# Antibody substitutions against a Muriicola response regulator

The target is a response regulator from Muriicola, possibly a single domain of it.

Target sequence: MNKIRIAGIVDDDPIVIFGMKLMLKQVDADLQTHVWNNGQEAIEGLKALVENGKPLPDVIFLDLTMPIMDGWDFLDALQKATLPGKEKMRIFVLSSSINPVDRERALENKEVIDFIVKPLKEARLKEILSLAS

Starting antibody Fv, numbered sequentially along each chain: VH: EVQLQESGPSLVKPSQTLSLTCSVTGDSITGTHWSWIRKFPGNKLEYMGYIDYNGFTIYHPSLKSRISITRDTSKNQYYLQLNSVTTEDTATYYCARRGLKYWGQGTSVTVSS VL: DIVLTQSPATLSVTPGDSVSLSCRASQSIDDELHWYQQKSHESPRLLIKYASYSLSGIPSRFSGSGSGTDFTLSINSVETEDFGMYFCQQSERLIRTFGGGTKLEIK

Predicted complex (target, then binder):
Amino acid sequence: MNKIRIAGIVDDDPIVIFGMKLMLKQVDADLQTHVWNNGQEAIEGLKALVENGKPLPDVIFLDLTMPIMDGWDFLDALQKATLPGKEKMRIFVLSSSINPVDRERALENKEVIDFIVKPLKEARLKEILSLAS
Amino acid sequence: EVQLQESGPSLVKPSQTLSLTCSVTGDSITGTHWSWIRKFPGNKLEYMGYIDYNGFTIYHPSLKSRISITRDTSKNQYYLQLNSVTTEDTATYYCARRGLKYWGQGTSVTVSS
Amino acid sequence: DIVLTQSPATLSVTPGDSVSLSCRASQSIDDELHWYQQKSHESPRLLIKYASYSLSGIPSRFSGSGSGTDFTLSINSVETEDFGMYFCQQSERLIRTFGGGTKLEIK
């Protein structure tokens, strides 16, 4: 069915990226992971995948605060982009912010499945991977 | 202002399928995610699942084998179907918008022979 | 699943009393705990989001506190309209869960 095989990480923090890659591998050793360090890299990376006939990520863990193109800008760019299959991607915001305003703003965005305060816990990741199937 | 209203039968026989409709006004169902929640006798609330803006669904694991949440975007409605009901499915059923601030009034369903 | 345990199950008070309702999570949910009031024959009413954030239009006598596993809803000077059921709900998981409820009733 809709088994998750490919995850994307859009985050500029190398400690967060390392921790997430380790956790993803522990939960599913066969899970492919893409890493992009800002919204612009992510948009360009997604376009390159389509152009090369490669599958898009099934889930994206998106940081909101990043240089060059932040997470909000990435969501806007994704909405405007012509990417076959993008509607099947499920976006989870992964942020260190506990500000209720940011969380409510993220959840008003229809593309965002949920807002996760960092760090992503293993039990939460297992839930995400199992429910998407 | 967003308003939700449940409709459907108040009495269903065991082994039959419960079918409910949520009619939404004041918001487009393709603009956010929509849920079904039920309250059992004795005041226990259960989150049954949701349908997202693209029509993908997430279900409570205990219901996954017999629940279906669907939608009709042209009518701005979404639906609950619960197969093979038993008396344990007797409850008040609510539809609710993401964030669980906006709820329907609830519809009481009794499962009885 | 994350289990939310509310206590006490019933709280009998006189109008004017100040009360505290407890919700305990089986594991840390950070601040992802929300409080609802439900009166007879009504749908649930969201009072507090994220442990302590009061929604617009909620009387100031309602306040929430806590994080991690231990959460409290406080009602300062209970009014007659406050009697009813109170539920906590977690959003740390995609499948939300509710506590068993506390009935606030007149003594």

All structures and binding outcomes here are computed predictions, and none rests on experiment.

## Round 1

What happens with heavy-chain T32S and Y53N plus light-chain Y53I?

Prediction: Computed binding holds steady, and the starting design stays. Heavy-chain N53 still lies against target K110 and hydrogen-bonds to E111, where tyrosine only packed. Heavy-chain position 32 grazes K110 either way, and light-chain I53 covers target P100 as tyrosine did. Neither tyrosine seems essential.

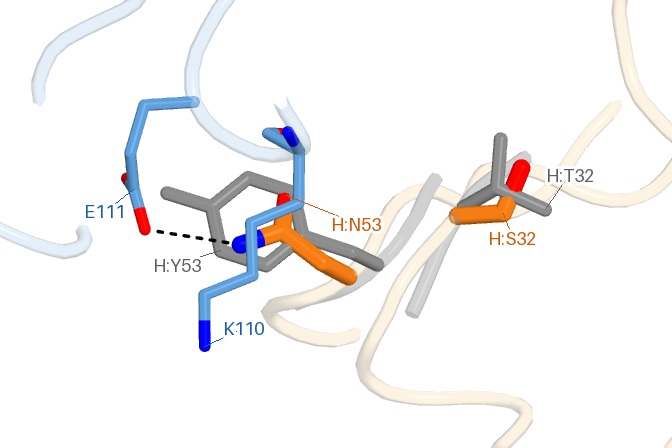
Heavy-chain Y53N and T32S beside target K110 and E111, with old side chains gray, new ones orange and target residues blue. Throughout, dashed lines are the polar contacts of just the one model drawn; the text goes by what most predictions agree on, which may be fewer bonds.

## Round 2

Do heavy-chain F56T and light-chain Y50W make a difference?

Prediction: The modelled interaction is about as strong as before, so neither is kept. In CDR-H2, threonine gives up phenylalanine's packing on target K88 and R90. In CDR-L2, tryptophan keeps contact with target P100 and R103 but replaces a hydrogen bond to E104 with packing. The effects may be small or may cancel.

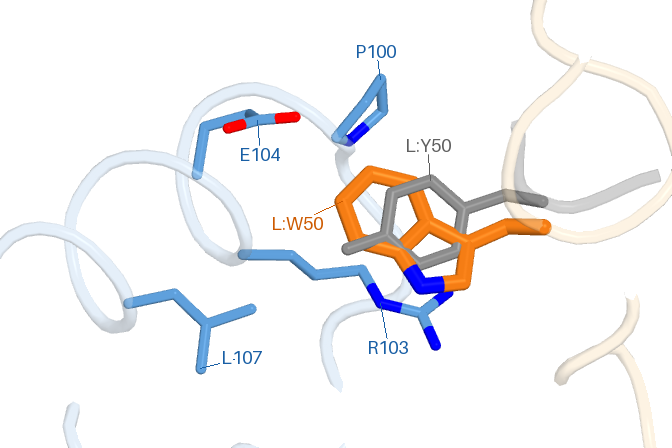
Light-chain Y50W with target P100, R103 and E104.

## Round 3

How does heavy-chain H33F fare alongside light-chain R93F?

Prediction: Computed binding goes down, and the pair is dropped. Heavy-chain F33 still touches target I113 but cannot make histidine's hydrogen bond to the K110 backbone. Light-chain F93 spreads across target A123, R124 and E127, where arginine packed only on E127. The lost hydrogen bond is a plausible cost, though it is not tested alone.

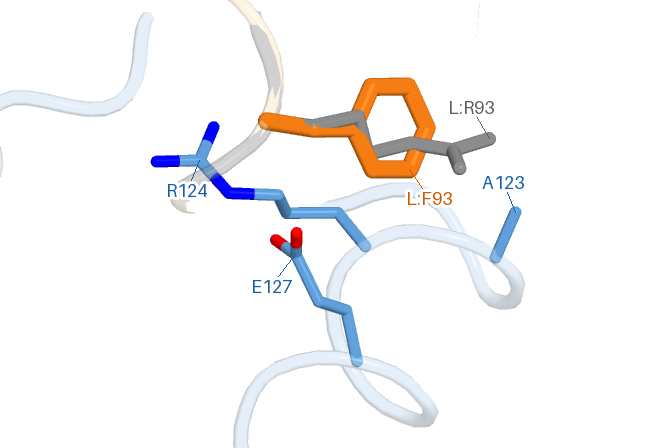
Light-chain R93F with target A123, R124 and E127.

## Round 4

What if light-chain R93F comes with light-chain E32V and heavy-chain D52Y instead?

Prediction: The modelled interaction gets stronger, making this the best design so far. F93 again covers the target helix at A123, R124 and E127. Heavy-chain Y52 packs on target I113 and hydrogen-bonds to its backbone, whereas aspartate hardly reached it. Light-chain position 32 remains marginal, and heavy-chain H33 loses its contacts. The added aromatic packing may explain the gain, but all three substitutions share the credit.

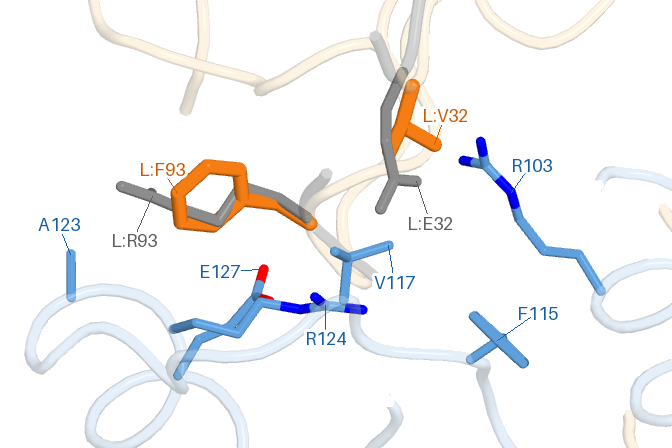
Light-chain R93F and E32V with target R103, F115, A123, R124 and E127.

## Round 5

Where do heavy-chain Y52N and N54Y take the design?

Prediction: Computed binding is essentially unchanged, and neither carries forward. N52 only brushes target I113, while Y54 packs on target E87 in place of asparagine's hydrogen bond to its backbone. Heavy-chain H33 regains its contacts with target K110 and I113, perhaps compensating for the missing Y52.

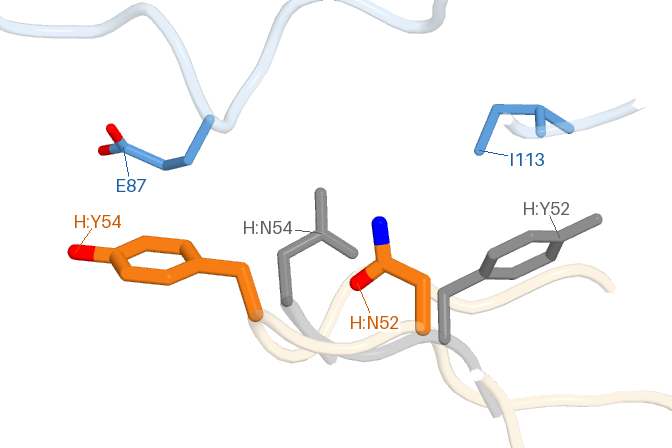
Heavy-chain N54Y and Y52N with target E87 and I113.

## Round 6

What follows from heavy-chain Y52K with light-chain L94I?

Prediction: The modelled interaction stays level, leaving the round 4 design in place. Heavy-chain K52 packs on target I113 without tyrosine's hydrogen bond. In CDR-L3, I94 loses target D114 but retains leucine's contacts with F92, E127, I128 and L131. This largely hydrophobic patch apparently accepts either isomer.

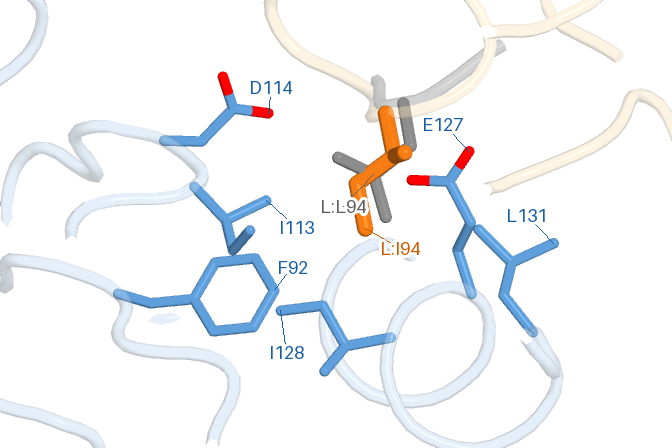
Light-chain L94I with target F92, D114, E127, I128 and L131.

## Round 7

How does the interface respond to heavy-chain G31S and light-chain E92Y?

Prediction: Computed binding goes up, and both join the best design so far. Light-chain Y92 gives up glutamate's salt bridge to target R124 but keeps the packing and backbone hydrogen bond. Heavy-chain S31, like glycine, only skims target E108 and K110. Elsewhere, heavy-chain R98 gains a salt bridge to target E104. An aromatic ring can lie favorably against arginine, which may help, though the contacts do not settle the cause.

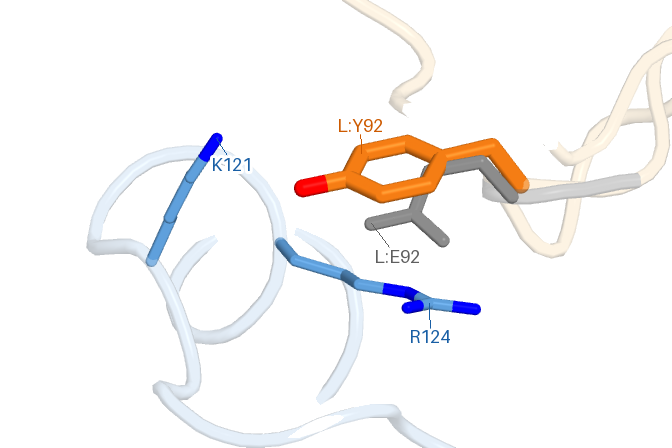
Light-chain E92Y with target K121 and R124.

## Round 8

What comes of heavy-chain T32I with light-chain Y53V and L94A?

Prediction: The modelled interaction gets much weaker, and all three are discarded. Heavy-chain I32 gains packing on target E108, and light-chain V53 still covers P100. Light-chain A94 keeps its backbone hydrogen bond to target E127, but its packing shrinks to L131, abandoning F92, D114, E127 and I128. Emptying that patch is the likeliest cause.

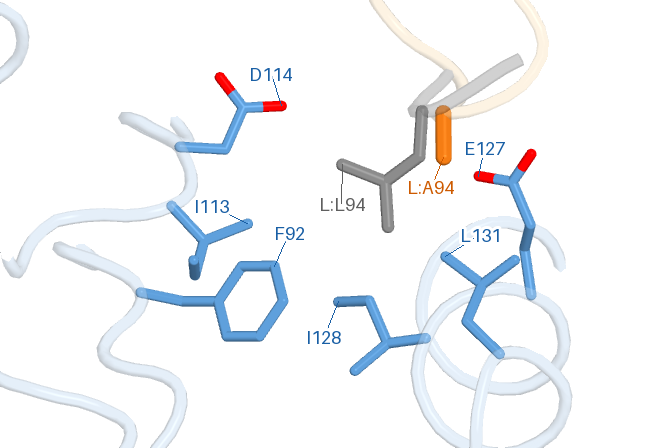
Light-chain L94A with target F92, D114, E127, I128 and L131.

## Round 9

What do heavy-chain F56Y and light-chain Y92D do together?

Prediction: Computed binding falls, so the round 7 design stands. Heavy-chain Y56 stays on target R90 but leaves S133. Light-chain D92 gains a salt bridge to target K121 while losing tyrosine's packing on R124. Covering R124 may matter more than pairing charges here, although heavy-chain Y52 also loses its hydrogen bond.

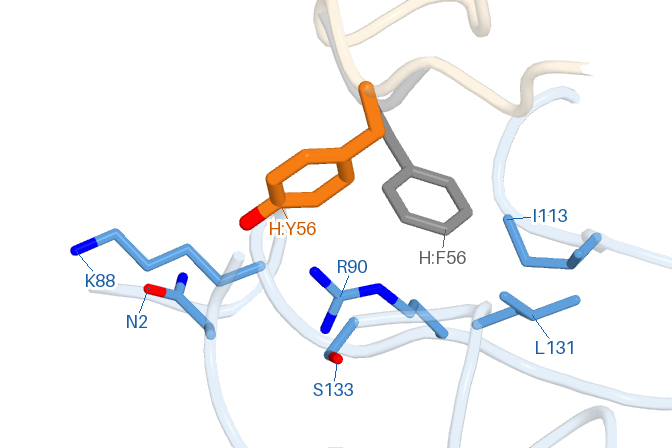
Heavy-chain F56Y with target K88, R90, I113, L131 and S133.

## Round 10

Do the conservative light-chain substitutions D30N and D31E matter?

Prediction: They weaken the modelled interaction and are set aside. In CDR-L1, neutral N30 replaces a salt bridge to target K121 with a hydrogen bond. E31 keeps its charge yet loses the salt bridge to target R103, suggesting that length matters too. The bridge from light-chain K49 to target E104 also disappears.

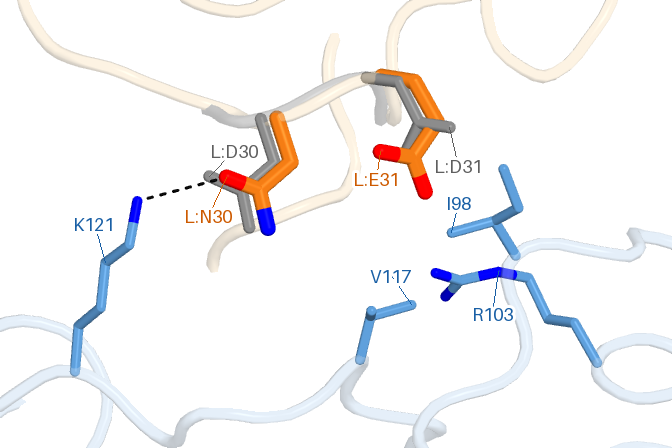
Light-chain D31E and D30N with target I98, R103, V117 and K121.

## Round 11

What about heavy-chain T57R with light-chain D31G and Y92M?

Prediction: Computed binding drops sharply, and none is retained. Heavy-chain position 57 goes from grazing target S133 to having no stable contact. Light-chain G31 cannot form aspartate's salt bridge to target R103, and M92 keeps the backbone hydrogen bond to R124 without tyrosine's packing. Both losses echo the previous two rounds and may add up.

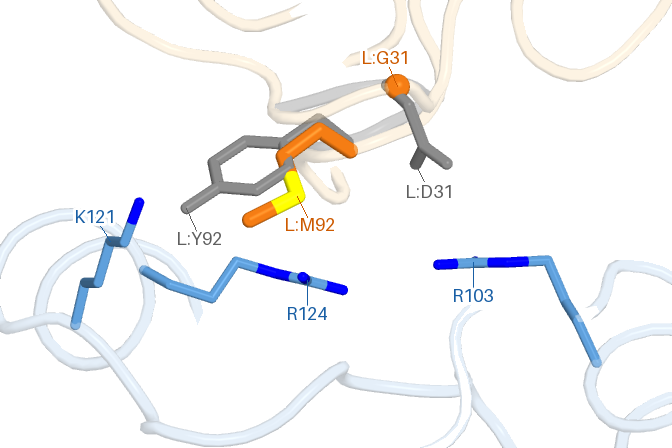
Light-chain Y92M and D31G with target R103, K121 and R124.

## Round 12

How does the design take heavy-chain R98M and light-chain S28W?

Prediction: The modelled interaction gets weaker, so the best design so far is unchanged. In CDR-H3, R98 forms a salt bridge with target E104, packs on L107 and hydrogen-bonds to its backbone; methionine makes no lasting contact. Light-chain W28 packs on target K121, which serine scarcely reached, but this apparently cannot make up for the arginine.

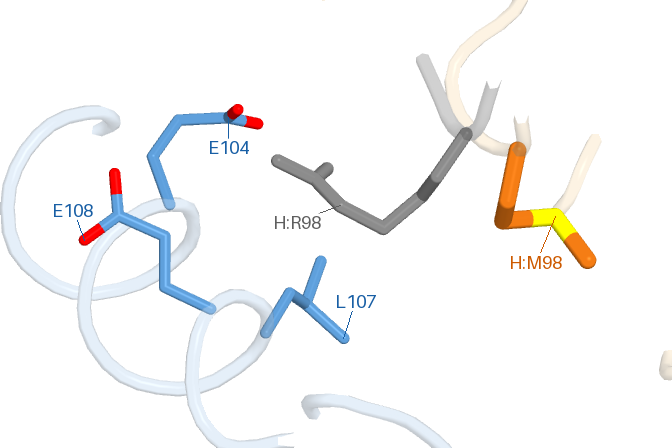
Heavy-chain R98M with target E104, L107 and E108.

## Round 13

What is the effect of light-chain K49R and L94V?

Prediction: Computed binding goes down steeply, and both are left behind. R49, in the framework, preserves lysine's salt bridge to target E104. V94 still touches target E127 and L131 but loses F92, D114 and I128. Together with the alanine and isoleucine results, this suggests position 94 needs enough bulk to reach target F92, though other contacts shift too.

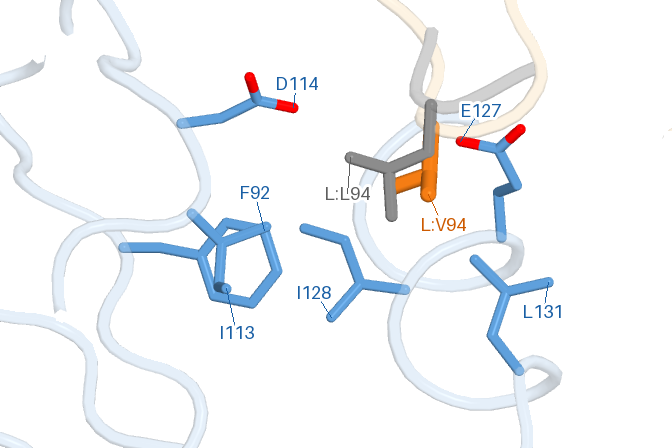
Light-chain L94V with target F92, D114, E127, I128 and L131.

## Round 14

What happens when heavy-chain H33F is paired with light-chain I95R?

Prediction: The modelled interaction gets stronger, and both are kept. Light-chain R95 retains the backbone hydrogen bond to target E127 and trades isoleucine's packing on L131 for packing and a salt bridge with E127, plus a hydrogen bond to S130. These probably help, although the substitution is not isolated. Heavy-chain position 33 has no stable contact before or after, so unlike in round 3, phenylalanine removes no hydrogen bond to the target.

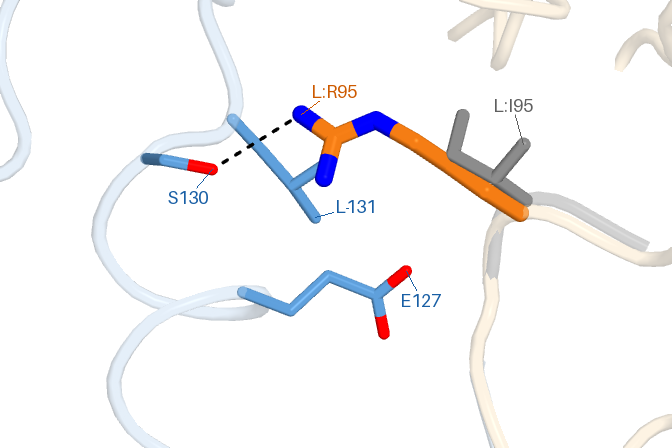
Light-chain I95R with target E127, S130 and L131.

## What the predictions favor

The round 14 design is the best overall, with a confidently modelled interface and far stronger predicted binding than the start. It carries heavy-chain G31S, H33F and D52Y with light-chain E32V, E92Y, R93F and I95R.

Final sequence: VH: EVQLQESGPSLVKPSQTLSLTCSVTGDSITSTFWSWIRKFPGNKLEYMGYIYYNGFTIYHPSLKSRISITRDTSKNQYYLQLNSVTTEDTATYYCARRGLKYWGQGTSVTVSS VL: DIVLTQSPATLSVTPGDSVSLSCRASQSIDDVLHWYQQKSHESPRLLIKYASYSLSGIPSRFSGSGSGTDFTLSINSVETEDFGMYFCQQSYFLRRTFGGGTKLEIK

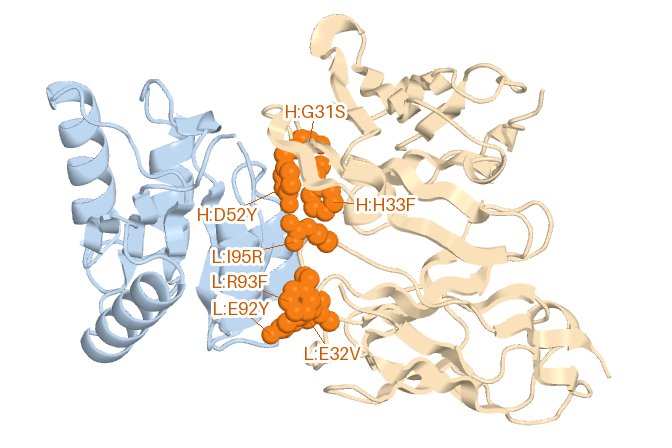
The final complex, with the target pale blue, the binder pale orange and side chains that differ from the start as orange spheres.

The predictions favor close coverage of the target's A123–L131 stretch by light-chain residues: aromatics at 92 and 93, leucine or isoleucine at 94 reaching target F92, and arginine at 95 beside E127.

Around this, they favor matched charges: light-chain D30 and D31 facing target K121 and R103, and heavy-chain R98 and a basic light-chain residue at 49 facing E104. Heavy-chain Y52 suits target I113 but appears replaceable, as do the tyrosines at position 53 of both chains.

Because substitutions come in groups, the cautions are inferences: avoid shrinking light-chain L94, losing the packing on target R124, disturbing the light-chain D30–D31 pair or removing heavy-chain R98's charge.